Mutating a nanobody against a winged helix domain

The surface this nanobody covers is a helix and the loop that follows it, on a winged helix domain-containing protein from Paracoccaceae. The helix presents small alanines beside a tryptophan and an arginine, while the loop mixes hydrophobic and charged side chains with exposed backbone.

Target sequence: MGKPQTWDRVIWTQISTDGTIGKFTTTAGETWALRALIAAGNEGLRPTDGAEGRFALLVEKLRALGVQIDSTSQAAGANVRTGFRLMGTVERFR

Starting nanobody: QVQLVESGGGLVQAEGSLRLSCLVSGDVFDVLAIGWYRQAPGKQREFVARIILGTLLSYADSVRGRFTISKDNSKKTLYLQMGSLQPEDTAVYYCRLKTSRIYWGQGTQVTVSS

Computed backbone of the complex, before any changes:
Amino acid sequence: MGKPQTWDRVIWTQISTDGTIGKFTTTAGETWALRALIAAGNEGLRPTDGAEGRFALLVEKLRALGVQIDSTSQAAGANVRTGFRLMGTVERFR
Amino acid sequence: QVQLVESGGGLVQAEGSLRLSCLVSGDVFDVLAIGWYRQAPGKQREFVARIILGTLLSYADSVRGRFTISKDNSKKTLYLQMGSLQPEDTAVYYCRLKTSRIYWGQGTQVTVSS
Repeated sequence: MGKPQTWDRVIWTQISTDGTIGKFTTTAGETWALRALIAAGNEGLRPTDGAEGRFALLVEKLRALGVQIDSTSQAAGANVRTGFRLMGTVERFR
Repeated sequence: QVQLVESGGGLVQAEGSLRLSCLVSGDVFDVLAIGWYRQAPGKQREFVARIILGTLLSYADSVRGRFTISKDNSKKTLYLQMGSLQPEDTAVYYCRLKTSRIYWGQGTQVTVSS
């Protein structure tokens, strides 16, 4: 893990695309992935070499917490590259 | 305030190389992403390359393998090393910084002749 320890057990507020409001708590790894999706914005994020599998695992953990994340696939020769995009609105709870 | 100043653009022959720089000035906190975008005449501005959370690199498919993004935090400078340039790479290249706000530079022209 290459994330700061101060990002562990972070509480977030989510406004889902249907307007539902919820809260969830992230571990340091999940926080890193969520912040990366926030940083990527509507363009989404297709991780490069060295990060694809780990990022996909963290996305599945975020989905299990109820975070809305869209996936897109794009063919690249014989391989499929998956992009991820955060849906709705998420911000840190104070 | 925060300013982004690009430099290093110019005219280059096809298959040539250029290195762009983006100097970040001002007090900047909580950087989410810093990267390069470009806009060719008559086209929409498009993503080129980005560093997310200081460590995660991302490239547009059209430049992957030819362009390398990097940064030097001590000089507060973002770089784009462009190799194997083609006429289709001709555009104004913009530096973009995302914090709680989005900042753009003024752009630098890159022209690739055949």

Residues are numbered sequentially along each chain, not by an antibody scheme. Nothing here is measured in a lab: the structures are computed, and each mutation's effect is judged from the modelled interface.

At the start, the binder's L32, I52, L53 and K98 lie along the target helix, while its R50, L56 and L57 reach the loop. This design is the first running best.

The first trial is L56E. The binder's L56, in CDR2, rests against the target's W32 and L45. Predicted affinity after L56E stands far below that of the running best. The model cannot place the variant reliably, probably because a carboxylate is costly to bury between hydrophobic side chains.

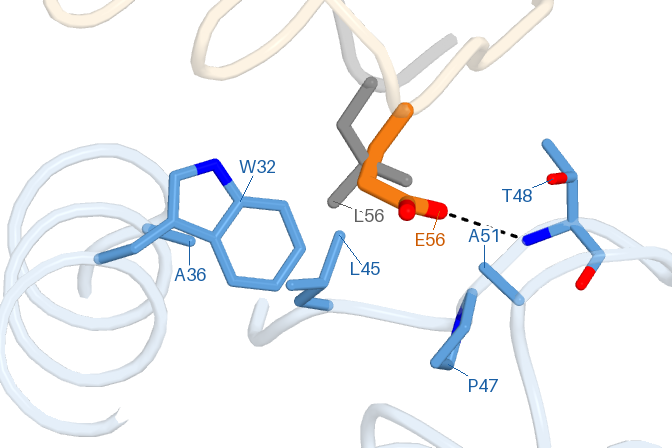
L56E near the target's W32, L45 and P47, with the old side chain gray, the new one orange and target residues blue. In every panel, a dashed line is a polar contact in that particular model; the text counts only contacts that most of the models share.

Next comes K98V in CDR3. The binder's K98 touches the target's A39 and hydrogen-bonds to the backbone of I38 and A39. Here is what K98V does in the model: it lowers affinity sharply. No dependable complex emerges. Valine is short and has no side-chain donor, so it presumably cannot reach or cap the end of the helix.

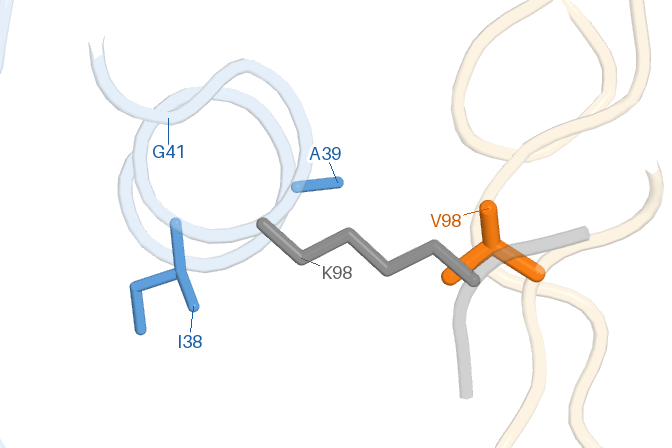
K98V beside the target's I38, A39 and G41.

The third trial combines L32W, I52L and L53Q. The binder's L32, in CDR1, touches the target's A39; in CDR2, I52 meets A36, A40 and L45, and L53 meets R35 and A36. The binder with these mutations is a stronger predicted hit, and becomes the running best.

Its new W32 spreads across the target's R35, I38 and A39, and its L52 adds A39. Its Q53 hydrogen-bonds to the target's R35 and, through its own backbone, to the target's W32. The binder's L56 also gains P47 and F55, though its Y37 loses E43 and its K98 loses the bond to I38. Broader coverage of the helix may explain the gain, but no single mutation can be credited.

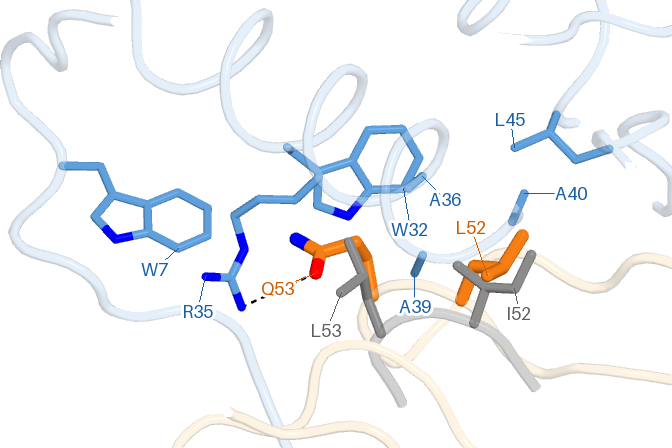
L53Q and I52L with the target's W32, R35, A36, A39, A40 and L45.

R50N, T55P and K98R follow together. The binder's R50 forms a salt bridge with the target's E43 and bonds to the backbone of A40 and G44. Its T55 grazes the target's W32, and its K98 lies on A39. This mutant should bind far less avidly than the running best. Its placement is uncertain. Asparagine may be too short to replace arginine, though proline could also distort CDR2.

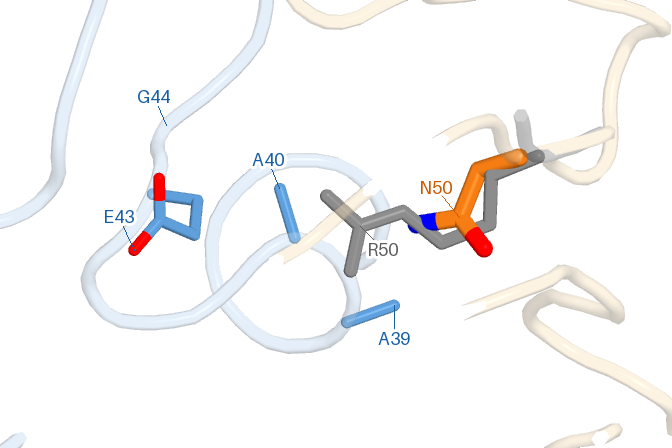
R50N near the target's A39, A40, E43 and G44.

The next trial is L56G, at a binder leucine now nestled among the target's W32, L45, P47 and F55. Set against the running best, the variant is predicted to bind much more weakly. It finds no settled position, plausibly because glycine leaves the hydrophobic pocket empty and loosens the loop.

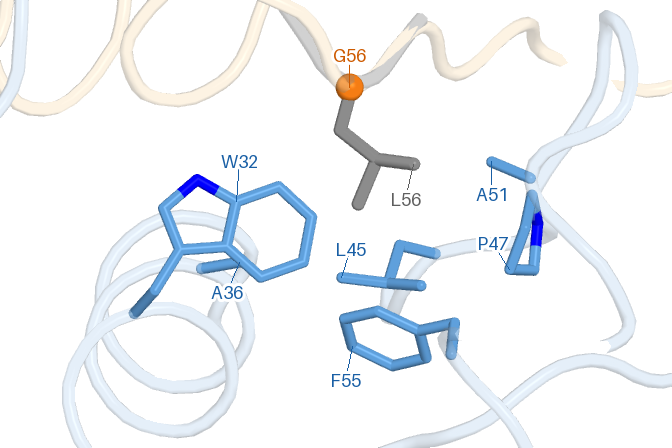
L56G, laid onto the earlier design's pose, with the target's W32, L45, P47 and F55.

S58L changes a CDR2 serine that hydrogen-bonds to the backbone of the target's R46. Computed affinity after S58L falls far below that of the running best. The model offers no trustworthy arrangement. Leucine cannot make that side-chain bond and may leave a backbone group without a partner.

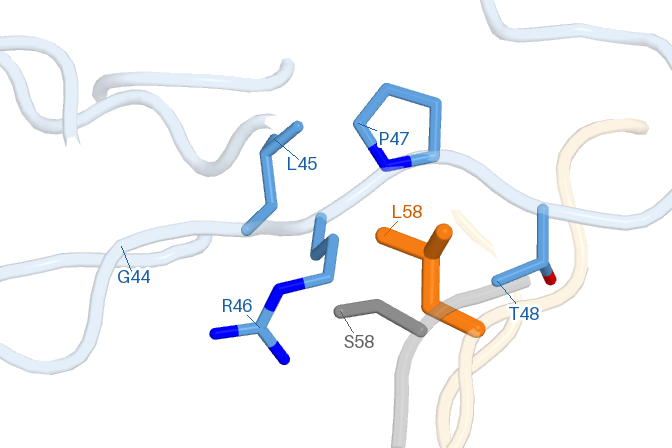
S58L beside the target's L45, R46 and P47.

V31I, S58R and R96F are tried as a set. The binder's V31 only brushes the target's R35, its S58 bonds to the R46 backbone, and its R96 has no lasting contact. Their modelled effect is a steep drop in affinity. The complex is poorly defined. An arginine beside the target's R46 could be repelled, although the other mutations may contribute.

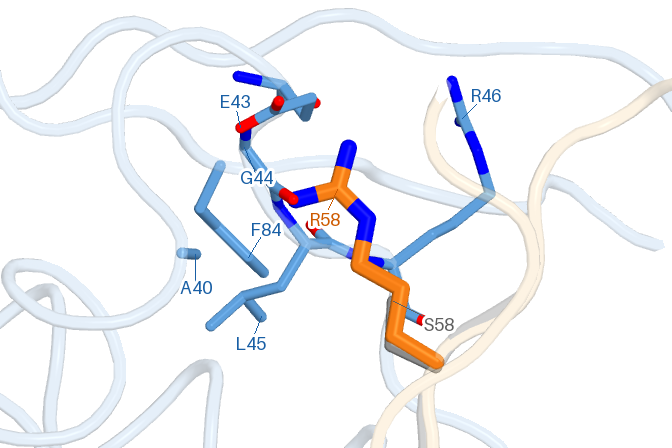
S58R, laid onto the earlier design's pose, near the target's E43, L45 and R46.

With L56Y, an aromatic ring replaces the binder leucine that contacts the target's W32, L45, P47 and F55. This binder is a much weaker predicted hit than the running best. It does not dock convincingly, perhaps because the ring and its hydroxyl demand more room than the pocket offers.

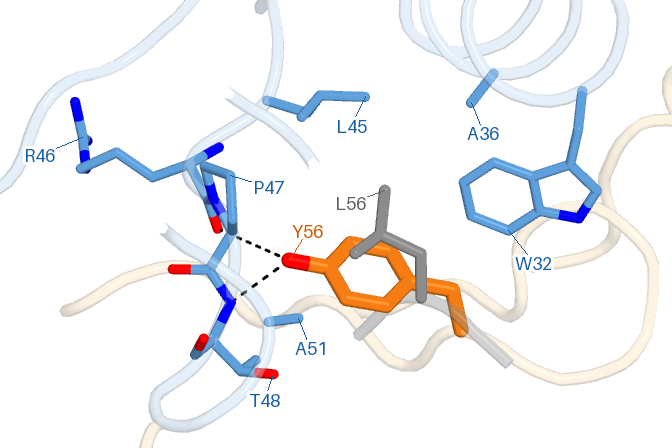
L56Y among the target's W32, L45, P47 and A51.

W32K replaces the binder tryptophan lying over the target's R35, I38 and A39. The mutant is expected to bind much less avidly than the running best. No reliable binding mode appears. Lysine probably gives up a broad packing surface while bringing positive charge close to the target's R35.

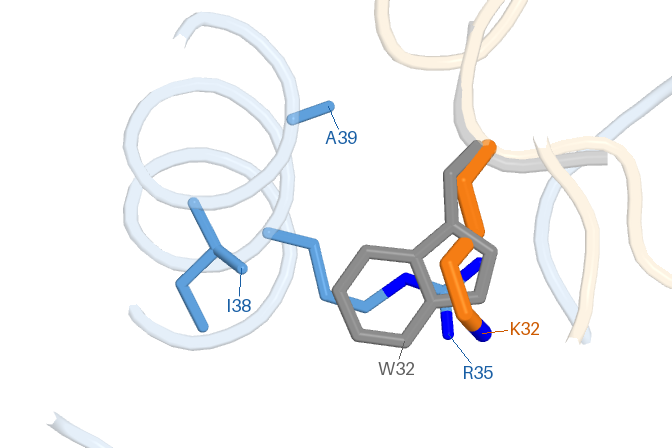
W32K, laid onto the earlier design's pose, with the target's R35, I38 and A39.

L56F returns to the binder leucine held by the target's W32, L45, P47 and F55. Compared with the running best, this variant binds far more weakly in the prediction. Its position is again unresolved. Phenylalanine has no hydroxyl, so its sharing tyrosine's fate suggests that the pocket selects for size and shape as well as hydrophobicity.

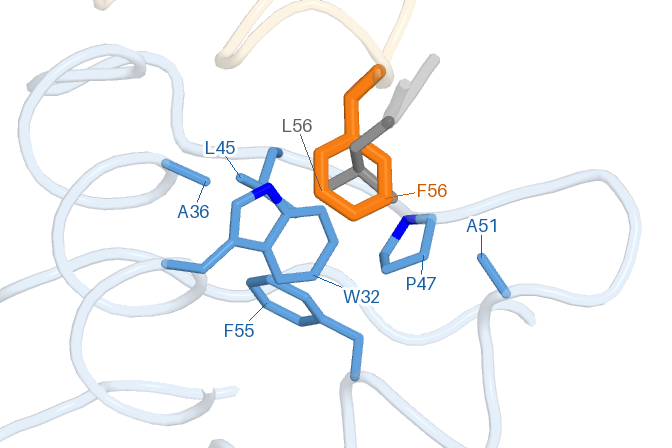
L56F among the target's W32, L45, P47 and F55.

Then come R50I, L56Y and L57Y. The binder's R50 engages the target's A40, E43 and G44, its L56 fills the pocket, and its L57 skims the loop from R46 to D49. Predicted affinity ends up far below that of the running best. The model cannot orient the variant with confidence. L56Y alone produces a large drop, so little can be learned about the other two.

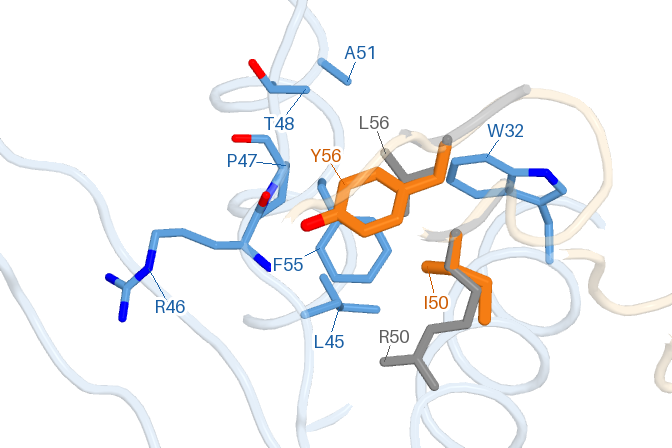
L56Y and R50I, laid onto the earlier design's pose, with the target's W32, L45, R46 and F55.

Another trial joins L56G, L57Q and Y59W. The binder's L56 sits in the pocket, its L57 lightly touches the target loop, and its Y59 leans on the target's T48. In the model, these mutations lower affinity greatly. No clear complex forms, suggesting that the neighboring changes cannot compensate for the pocket that L56G empties.

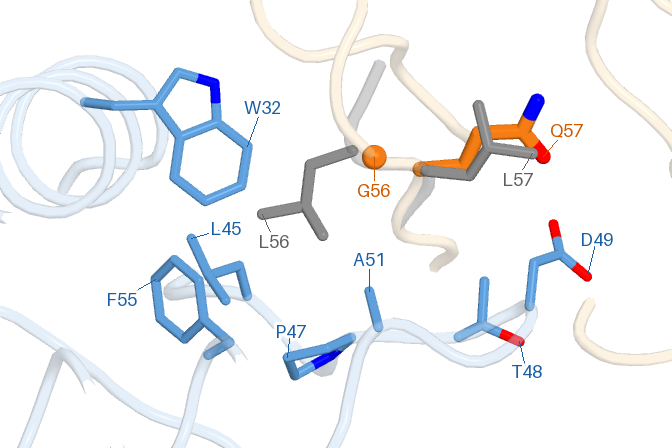
L56G and L57Q, laid onto the earlier design's pose, near the target's W32, L45, P47 and D49.

W32L, L52V and Q53L restore two starting residues and shorten a third. The binder's W32 covers the target's R35, I38 and A39; its L52 touches A36, A39, A40 and L45; and its Q53 bonds to the target's W32 and R35. The resulting binder is a far weaker predicted hit than the running best. Its docking is uncertain. Lost packing and hydrogen bonds along the helix are likely causes, but their shares cannot be separated.

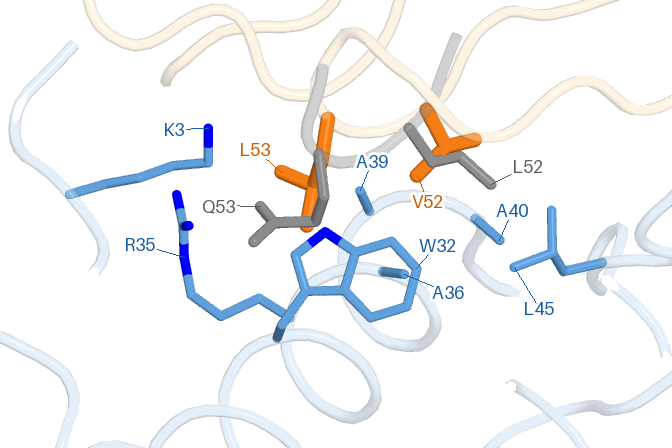
Q53L and L52V with the target's W32, R35, A36, A39 and L45.

F29S alters a binder residue in CDR1 that has no consistent contact with the target. The mutant should bind more avidly than the running best, and takes its place. The serine makes no steady contact either, though the binder's Q53 gains a hydrogen bond to the backbone of the target's W32. The effect may be indirect, through loop shape; the contacts do not really explain it.

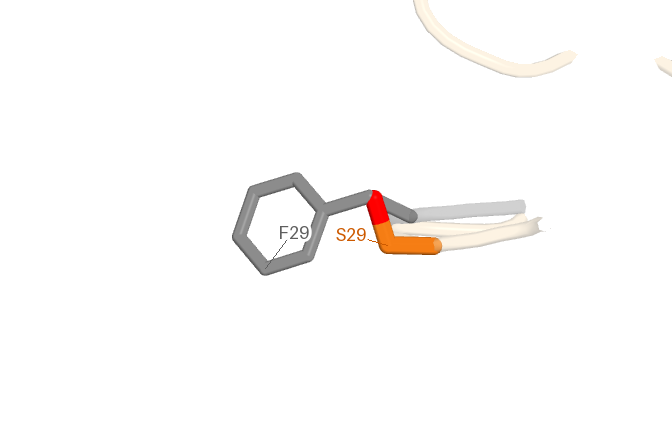
F29S, with no target residue close enough to be drawn.

S58D revisits the binder serine bonded to the backbone of the target's R46. Against the running best, the variant is predicted to bind tighter, and it is carried forward. Aspartate keeps the backbone bond, adds a salt bridge to R46 and touches L45. The binder's L57 now rests on the target's D49, while its D61 loses a bond to Q74. Unlike leucine or arginine, a small acid appears to suit both the backbone and the charge here.

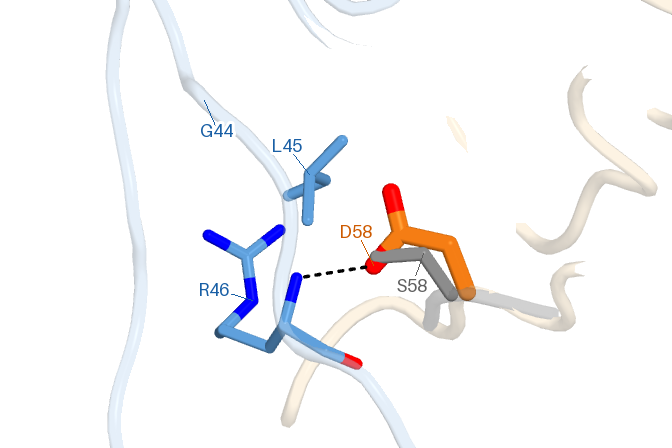
S58D beside the target's G44, L45 and R46.

D30M, L52I and K98Q are made together. The binder's D30 forms a salt bridge with the target's R35, its L52 contacts A39 and L45, and its K98 contacts A39. Computed affinity stands far below that of the running best. M30 has no steady contact, I52 touches only the target's A36, and Q98 stays on A39. The binder's Q53 also loses hydrogen bonds to the target's W32 and R35. The hold on the helix seems to loosen, with no one mutation clearly responsible.

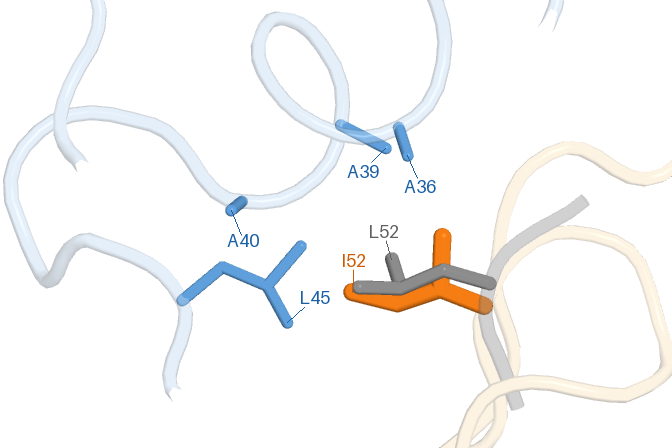
L52I with the target's A36, A39, A40 and L45.

The best design overall carries F29S, L32W, I52L, L53Q and S58D. Its interface is modelled with confidence, and its predicted binding is far better than the starting nanobody's.

Final nanobody: QVQLVESGGGLVQAEGSLRLSCLVSGDVSDVWAIGWYRQAPGKQREFVARILQGTLLDYADSVRGRFTISKDNSKKTLYLQMGSLQPEDTAVYYCRLKTSRIYWGQGTQVTVSS

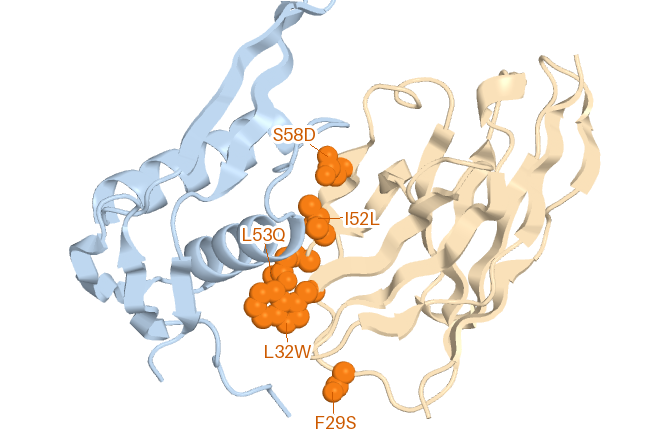
The whole final complex, with the target pale blue, the binder pale orange and side chains that differ from the start as orange spheres.

For this target, the predictions favor leucine at binder position 56, in the pocket formed by the target's W32, L45, P47 and F55. Glutamate, glycine and aromatic rings all fare badly there. At binder position 58 they favor a small acid facing the target's R46 over a hydrophobic leucine, and at position 29, off the interface, serine over phenylalanine.

Along the helix, they favor the binder's broad W32, its L52 and its hydrogen-bonding Q53 as a group, with the acidic D30 near the target's R35. They also support keeping the binder's long, basic R50 and K98 at the helix end, although R50 and D30 are only changed alongside other residues. The things to avoid appear to be shortening these side chains and adding positive charge beside the target's R35 or R46.